Designing a nanobody against sarcosine oxidase subunit gamma

The target, bacterial sarcosine oxidase subunit gamma: MVNRSSALKGFYQRGSFNAGGQAGVILEEIPNLLLMQIATWPDNVKLVTSELEKKYGIEETRLLNGRVVFGDNIALLRITPLTWWCYGAPTLFEILPQHGTSLDISHSFVHVRLSGYAVRLCLNRLIAIDLRPSNCPPGSVFSTTLHHVGVTIWHSQDGFELFIPRGFACDVWTMLHDTAEQFGLEIV

The starting binder, a nanobody: QVQLVESGGGLVQAGGSLRLSCAVSGRTSSIVLLGWFRQAPGKEREFVATIIEVLRRTLYADSVKGRFTISRDTAKNMVFLQMNSLKIEDTALYYCAVNSRREAGSADDEDSYDYWGQGTQVTVSS

A model of the two together, with the target as the first chain:
């Protein structure tokens, strides 16, 4: 029997922190992450793209590196030219080994959401990415470092979705908490 | 490819409740956002509430948060807006809208929605 509890279980309390009125930042752990990595060999990118489109009902899309497209109850994130993350799929994408790999990475990460009117200011205290809408519109995804921890960040319709390596989840959470508190923090 | 028909509008006293329904037909498997907008006389159309399918989340305009609840019956292809504690300011033509393009902008931006219903009138009296 494999324990599937979050790396953050019991680590934090919900509530308001330094928020005299409306909190500037809302921090939330999103439970029950479903996340899968699909990687392909360079010669098979077109084939694997077509298979993903068929599987998830994605039509006529040119999913560029650093962008996200939606399928049937999933989001497909183009992480690198050879790698996709599929968010929300309950079953593994089947791929022949000669075409690429498909790996359930749900257990390898913690999913945290940041939102609120000060979220960009808060994040820019920790990462050196231009988060203005002109550079980072909704549907942007990128990997960066947060105090030497590699994280993947997706600007969704509901804020910024952070995927944090399980082994560093508590450290990153603490840095997010401490930084966000400067703007008034609500942990929901 | 998607058709939307609203119903449930009407006249209601301030403080009362009303439930709007939106029947969704056609190519429903492609829907990313399902939401409600409203337009009061002489004003621009404004965001009310939406469901973001893949995130399994709801988003509400500040003016309605705590009073309105959006929900979906996937089996019947219906979207609902339960409106409680209605105010005179809620008087408007209410539209159901969806985004089916698979590349969505902000969920509260009307330009993110590509299919719209004809609207149902809600009138709140004192």
């Amino acid at each position: 029997m494999v324990n599937r509890s979050s790396a953050l279980k019991g680590f934090y309390q919900r509530g308001s922190f330094n928020a005299g009125g409306q909190a500037g930042v809302i921090l939330e752990e999103i439970p029950n992450l479903l996340l899968m990595q699909i990687a392909t060999w360079p010669d098979n990118v077109k084939l694997v793209t077509s298979e993903l489109e068929k599987k998830y009902g994605i039509e006529e899309t040119r999913l560029l590196n650093g962008r996200v497209v939606f399928g049937d109850n999933i989001a497909l994130l183009r992480i690198t030219p050879l790698t996709w993350w599929c968010y929300g799929a309950p079953t593994l994408f089947e791929i022949l080994p000669q075409h690429g790999t498909s790996l359930d990475i749900s257990h390898s990460f913690v999913h945290v959401r940041l939102s609120g009117y000060a979220v960009r200011l808060c994040l820019n205290r920790l990462i050196a990415i231009d988060l203005r809408p002109s550079n980072c519109p909704p549907g942007s995804v990128f990997s960066t470092t947060l105090h030497h921890v590699g994280v993947t960040i997706w600007h969704s319709q509901d804020g910024f979705e952070l995927f944090i390596p399980r082994g560093f989840a508590c450290d990153v959470w603490t840095m997010l908490h401490d930084t966000a508190e400067q703007f008034g923090l609500e942990i929901v | 490819q998607v058709q939307l028909v609203e119903s449930g509008g009407g006249l209601v006293q301030a403080g009362g409740s009303l439930r709007l329904s939106c029947a969704v037909s056609g190519r429903t498997s492609s829907i990313v956002l399902l939401g409600w907008f409203r337009q009061a006389p002489g004003k621009e159309r404004e965001f009310v509430a939406t469901i973001i399918e893949v995130l399994r989340r709801t988003l509400y305009a500040d003016s309605v948060k705590g009073r309105f609840t959006i929900s979906r019956d996937t089996a019947k292809n219906m979207v609902f807006l339960q409106m409680n504690s209605l105010k005179i300011e809620d008087t408007a033509l209410y539209y159901c809208a969806v985004n089916s393009r698979r590349e969505a902008g902000s969920a509260d931006d009307e330009d993110s929605y590509d299919y719209w219903g004809q609207g149902t009138q809600v009138t709140v009296s004192s």

Residues are numbered sequentially along each chain, not by an antibody scheme. All structures and binding effects described here were computed, and none was measured.

The site spanned the target's strands and loops around Phe70, Trp154 and Gln157, and included the acidic Glu28, Glu59, Asp72 and Asp158. The nanobody reached it with all three binding loops, CDR1, CDR2 and CDR3. Each variant changed only the binder and was compared with the running best, initially the starting design.

The first variant changed glutamate 53 to valine in CDR2 and was strongly favored by the calculation. Both side chains only grazed target Asn73, but binder Arg102 gained a hydrogen bond to the target's Phe70 backbone, and binder Ala104 settled against target Pro138. Removing a negative charge near an acidic stretch may have let the loops seat better. This became the running best.

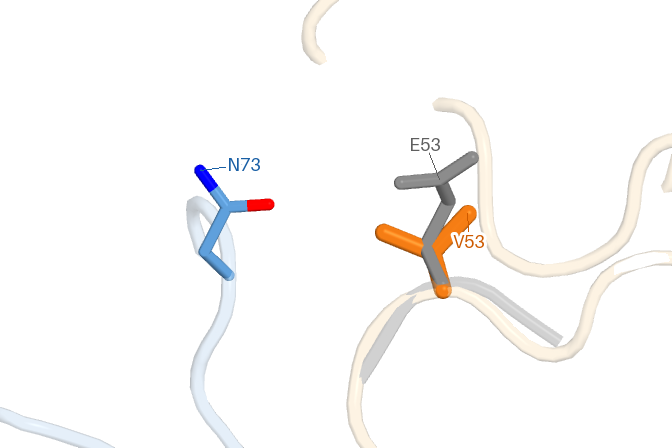
Glutamate 53 to valine beside target Asn73, with the old side chain gray, the new one orange and target residues blue. In every panel, a dashed line is a polar contact in that particular model; a bond that most other predictions lack is treated as absent in the text.

Arginine 27 to glycine, valine 53 to threonine and arginine 57 to leucine together greatly reduced predicted binding. The model could not place this binder reliably. Arg27 in CDR1 had formed a salt bridge with target Glu59, and Arg57 in CDR2 with target Glu28 and Asp158. Neither replacement could pair with an acid, though the blame could not be divided among the substitutions.

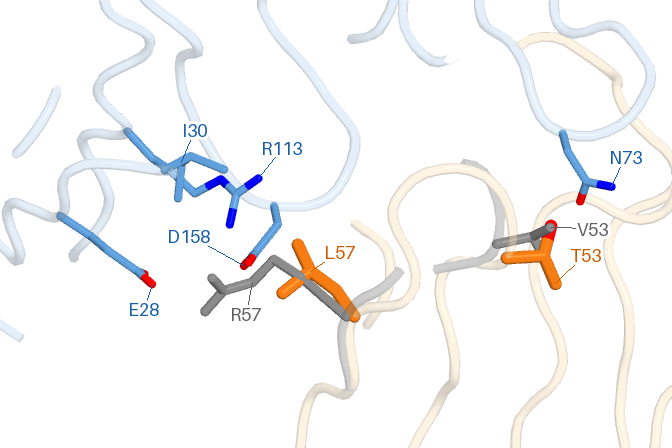
Arginine 57 to leucine and valine 53 to threonine, overlaid on the earlier pose, with target Glu28, Asn73, Arg113 and Asp158.

Arginine 57 to glutamate, on its own, was predicted to destabilize the complex severely. No dependable pose emerged. Arg57 had lain close to the like-charged target Arg113, so an acid might seem a good fit. However, the reversal would also turn its attraction to target Glu28 and Asp158 into repulsion, which probably mattered more.

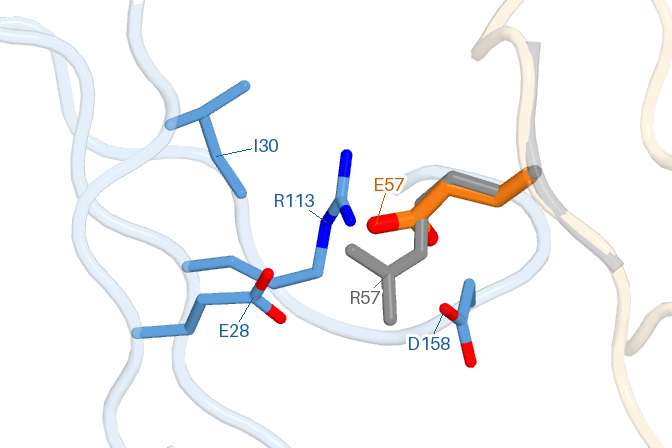
Arginine 57 to glutamate, overlaid on the earlier pose, with target Glu28, Arg113 and Asp158.

In CDR3, asparagine 99 to histidine, aspartate 108 to valine and aspartate 114 to asparagine were disfavored by the calculation. None of these positions touched the target consistently, before or after. Elsewhere, binder Arg27 switched from target Glu59 to Asp72, and binder Ala107 lost its backbone hydrogen bond with target Gln157, while binder Ser29 and Leu55 gained contacts. The effect was presumably indirect, through loop shape.

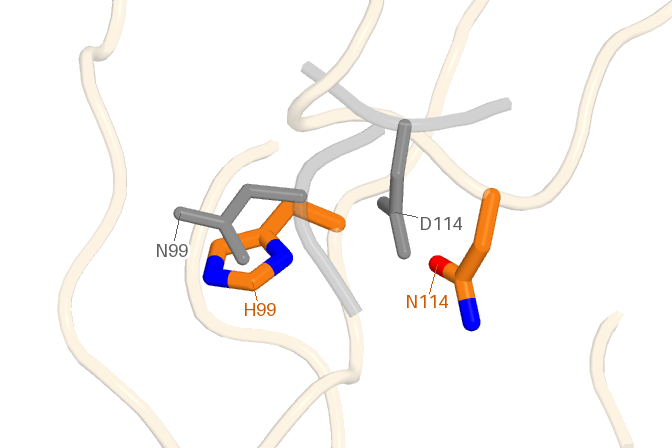
Asparagine 99 to histidine and aspartate 114 to asparagine, with no target residue near enough to draw.

With arginine 57 to tryptophan, arginine 102 to tryptophan and glycine 105 to histidine, the binder was much less likely to bind, by the model. Its placement became uncertain. Arg102 in CDR3 had hydrogen-bonded to the backbone of target Gly57, Phe70 and Gly71 and paired with Asp72. Tryptophans could reproduce neither that network nor the salt bridges of Arg57, and histidine may have crowded target Pro138 and Gln157.

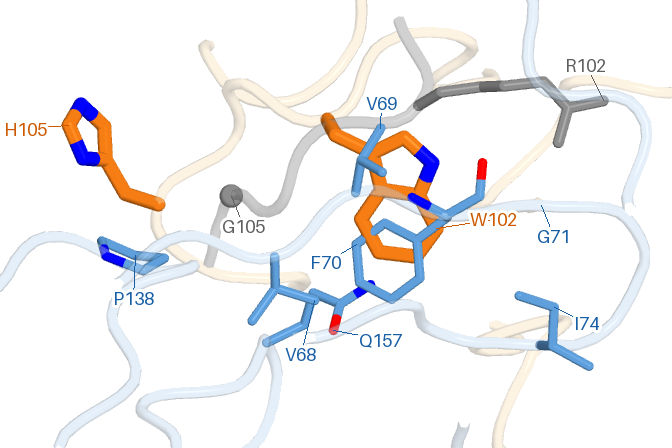
Arginine 102 to tryptophan and glycine 105 to histidine, overlaid on the earlier pose, with target Phe70, Gly71, Pro138 and Gln157.

Leucine 55 to glutamate, alanine 104 to proline and aspartate 108 to arginine were predicted to boost binding. In CDR2, Glu55 traded the leucine's contact with target Tyr87 and Trp154 for a hydrogen bond to the Gln157 backbone, despite nearing the like-charged Glu161. Pro104 kept the alanine's contact with target Phe70 and Pro138, added Gly139, and may have stiffened CDR3. Arg108 formed a salt bridge with target Asp158, where the aspartate had made no lasting contact.

Binder Arg57 lost target Glu28 but gained a hydrogen bond to the Asp158 backbone. Binder Arg102 lost its hydrogen bonds with target Phe70, and Asp62 in the binder's framework gained one with target Gln22. No single substitution could be credited, and all three entered the running best.

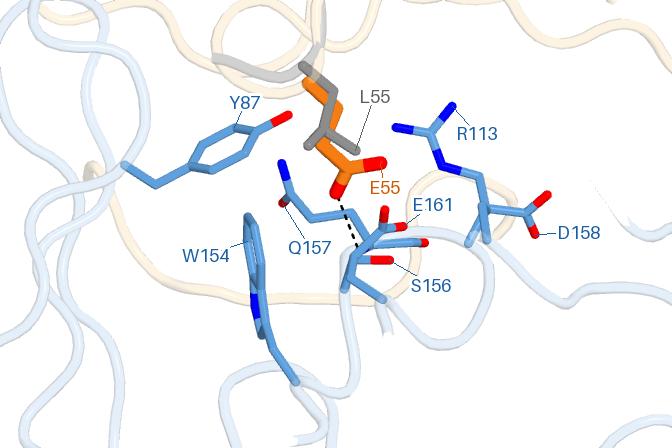
Leucine 55 to glutamate among target Tyr87, Trp154, Gln157 and Glu161.

Predicted binding fell sharply with valine 53 to glutamate, arginine 102 to asparagine and alanine 107 to serine. The model found no convincing arrangement. The reversion at 53 undid an earlier gain, and the short, neutral asparagine could not form a salt bridge with target Asp72. Serine also added polarity where Ala107 had rested on target Gln157.

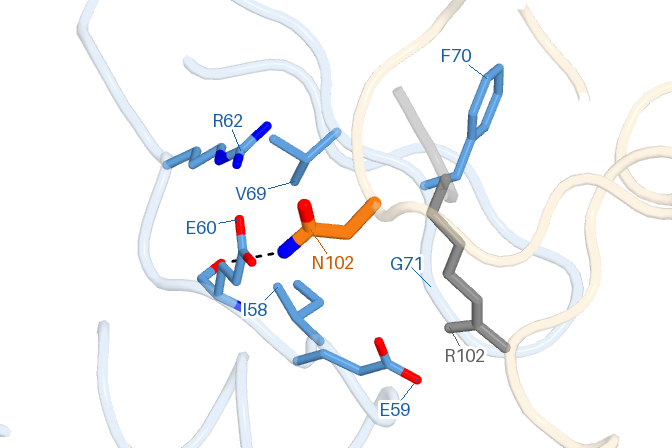
Arginine 102 to asparagine, with target Glu59, Val69, Phe70 and Gly71.

Leucine 59 to lysine, arginine 102 to tyrosine and serine 106 to phenylalanine were heavily disfavored by the calculation. The pose was unresolved. Leu59 in CDR2 had leaned on target Asp158, and Ser106 had only brushed target Pro138 and Gln157. Lysine near an acid looked reasonable, so losing the charge at 102 was a likely, though unproven, cause.

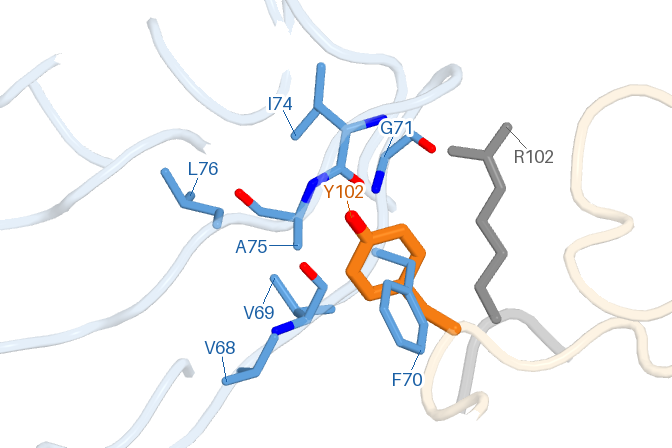
Arginine 102 to tyrosine, overlaid on the earlier pose, with target Phe70, Gly71 and Ile74.

Valine 54 to aspartate, leucine 59 to phenylalanine and arginine 102 to alanine were predicted to diminish binding greatly. No trustworthy pose remained. Val54 in CDR2 had nestled against target Phe70, Asn73, Ile74 and Ala75, a mostly nonpolar patch where burying a charge should be costly. Alanine also removed the reach and charge of Arg102, while phenylalanine added bulk beside target Asp158.

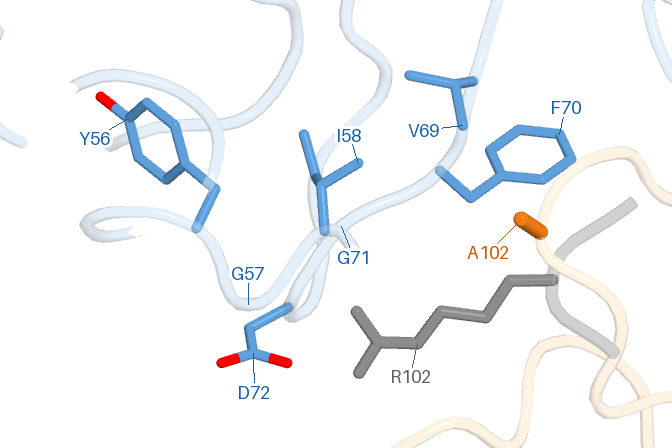
Arginine 102 to alanine, overlaid on the earlier pose, with target Gly57, Phe70, Gly71 and Asp72.

Glycine 105 to glutamate alone made the nanobody far less likely to bind, by the model. It could no longer be positioned with confidence. The glycine had only skimmed target Pro138 and Gln157, so its contacts did not explain the loss. CDR3 may need glycine's small size or backbone freedom here.

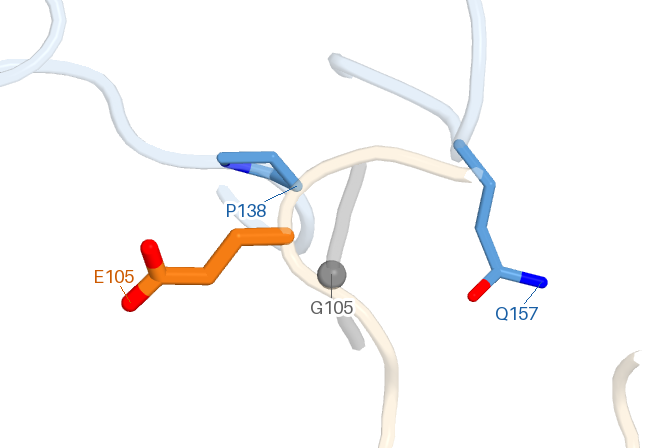
Glycine 105 to glutamate, overlaid on the earlier pose, with target Pro138 and Gln157.

The combination of arginine 27 to lysine, proline 104 to serine and glycine 105 to proline was predicted to destabilize the complex markedly. The salt bridge from 27 to target Glu59 faded to a glancing contact, and Ser104 only brushed the target surface around Phe70 and Pro138 that the proline had covered. Pro105 met target Phe70, and binder Glu55 gained contacts, but binder Arg57 and Asp62 lost hydrogen bonds. Shifting the proline along by one position may have distorted the loop.

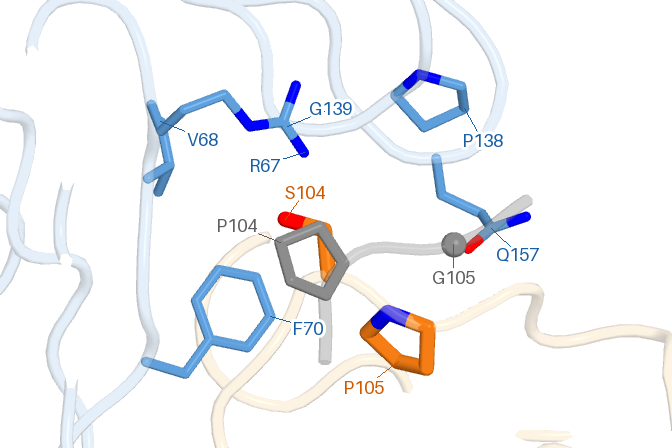
Proline 104 to serine and glycine 105 to proline, with target Val68, Phe70, Pro138 and Gly139.

Arginine 27 to glycine by itself left predicted binding essentially unchanged. The salt bridge with target Glu59 vanished with nothing replacing it, so it apparently contributed little. The earlier losses involving position 27 thus probably came from the accompanying substitutions. The running best kept its arginine.

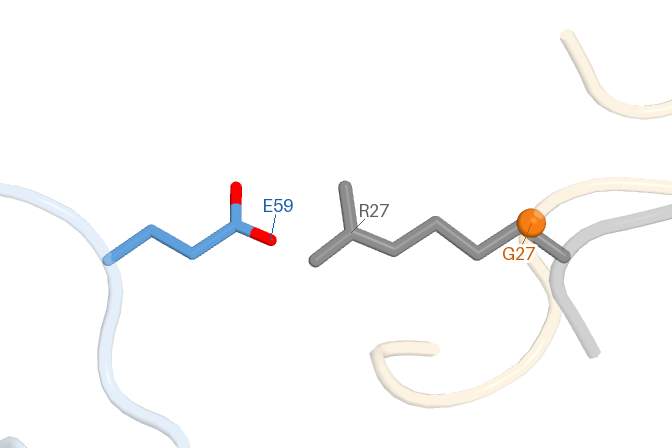
Arginine 27 to glycine beside target Glu59.

Leucine 33 to glycine, leucine 59 to phenylalanine and proline 104 to lysine steeply reduced predicted binding. The model settled on no clear pose. Glycine removed the CDR1 side chain lying against target Gln157, and phenylalanine again enlarged the residue beside target Asp158. Lysine put a flexible, charged chain at the nonpolar target Phe70 and Pro138. Any of these could have contributed.

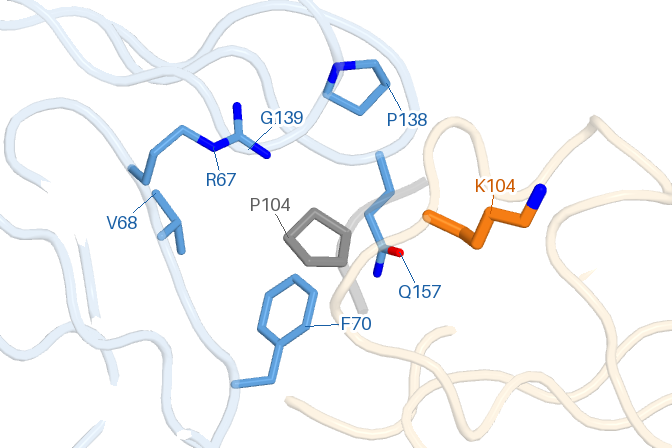
Proline 104 to lysine, overlaid on the earlier pose, with target Phe70, Pro138 and Gly139.

Asparagine 99 to aspartate, serine 106 to tyrosine and aspartate 114 to asparagine improved predicted binding. Where the serine had made only faint contact, Tyr106 lay against target Pro138 and hydrogen-bonded to Arg120, work suited to a ring tipped with a hydroxyl. Binder Gly105 gained a backbone hydrogen bond to target Gln157, and binder Glu55 met target Trp154 and Ser156, although binder Leu33 eased away from Gln157. Positions 99 and 114 still made no stable contact, making tyrosine the plausible contributor, but it was not tested alone. All three joined the running best.

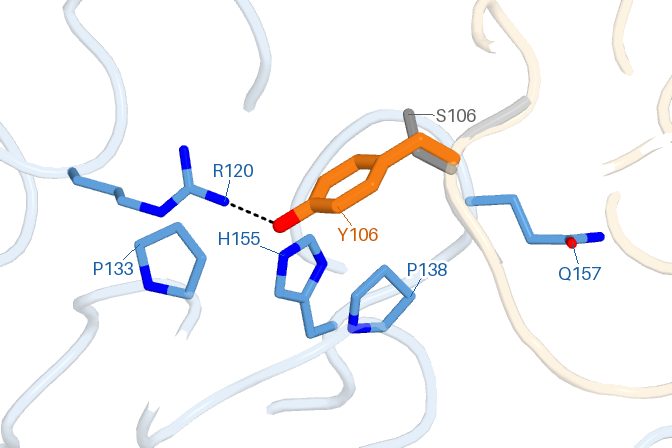
Serine 106 to tyrosine, with target Arg120, Pro133, Pro138 and Gln157.

Leucine 33 to glutamine, arginine 57 to histidine and arginine 102 to histidine were strongly disfavored by the calculation. The binder's position was again doubtful. Leu33 had been only lightly touching target Gln157, whereas the arginines had paired with target Asp158 and Asp72. Histidine, shorter and mostly neutral, probably could not sustain those salt bridges.

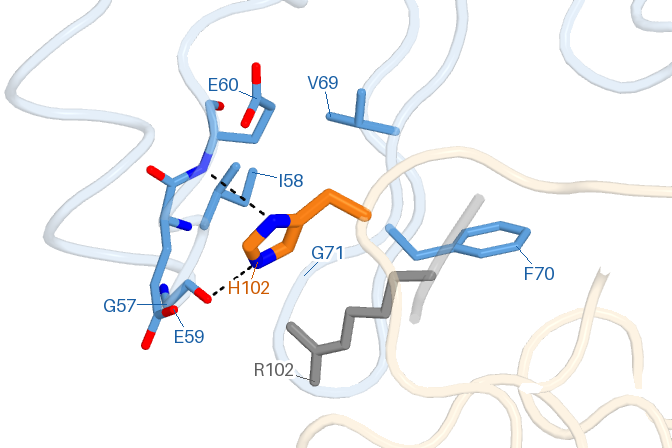
Arginine 102 to histidine, with target Gly57, Glu59, Phe70 and Gly71.

The best design overall carried Val53, Glu55, Asp99, Pro104, Tyr106, Arg108 and Asn114. It had a confidently modelled interface and was predicted to bind far better than the starting design.

Its sequence: QVQLVESGGGLVQAGGSLRLSCAVSGRTSSIVLLGWFRQAPGKEREFVATIIVVERRTLYADSVKGRFTISRDTAKNMVFLQMNSLKIEDTALYYCAVDSRREPGYARDEDSYNYWGQGTQVTVSS

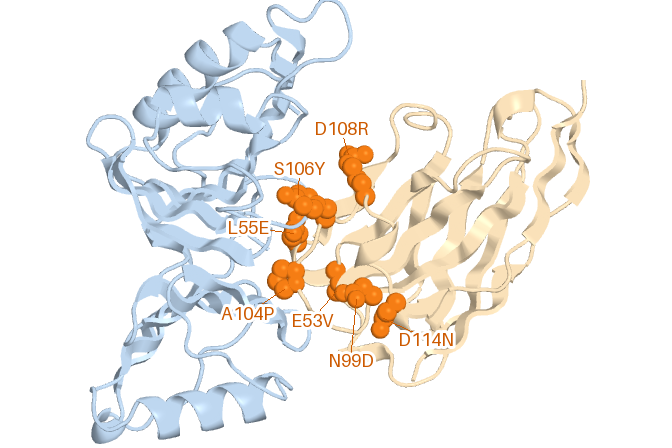
The whole final complex, with the target pale blue, the binder pale orange and side chains that differ from the start as orange spheres.

For this target, the predictions favor long, positive binder side chains facing its acids: Arg57 and Arg108 at Asp158, and Arg102 at Asp72 and the nearby backbone. Every variant replacing Arg57 or Arg102 fared much worse, although only 57 was changed alone. Binder Arg27 appears dispensable.

The predictions also favor compact nonpolar binder residues around target Phe70, namely Val32, Val54 and Pro104, with valine at 53. Binder Tyr106 suits target Pro138 and Arg120, while binder Glu55, Gly105 and Ala107 hydrogen-bond with target Gln157. By the model, the clearest things to avoid are glutamate at binder positions 53, 57 and 105. With less certainty, it is also best to keep charge away from 54 and 104 and to retain leucine at 33 and 59.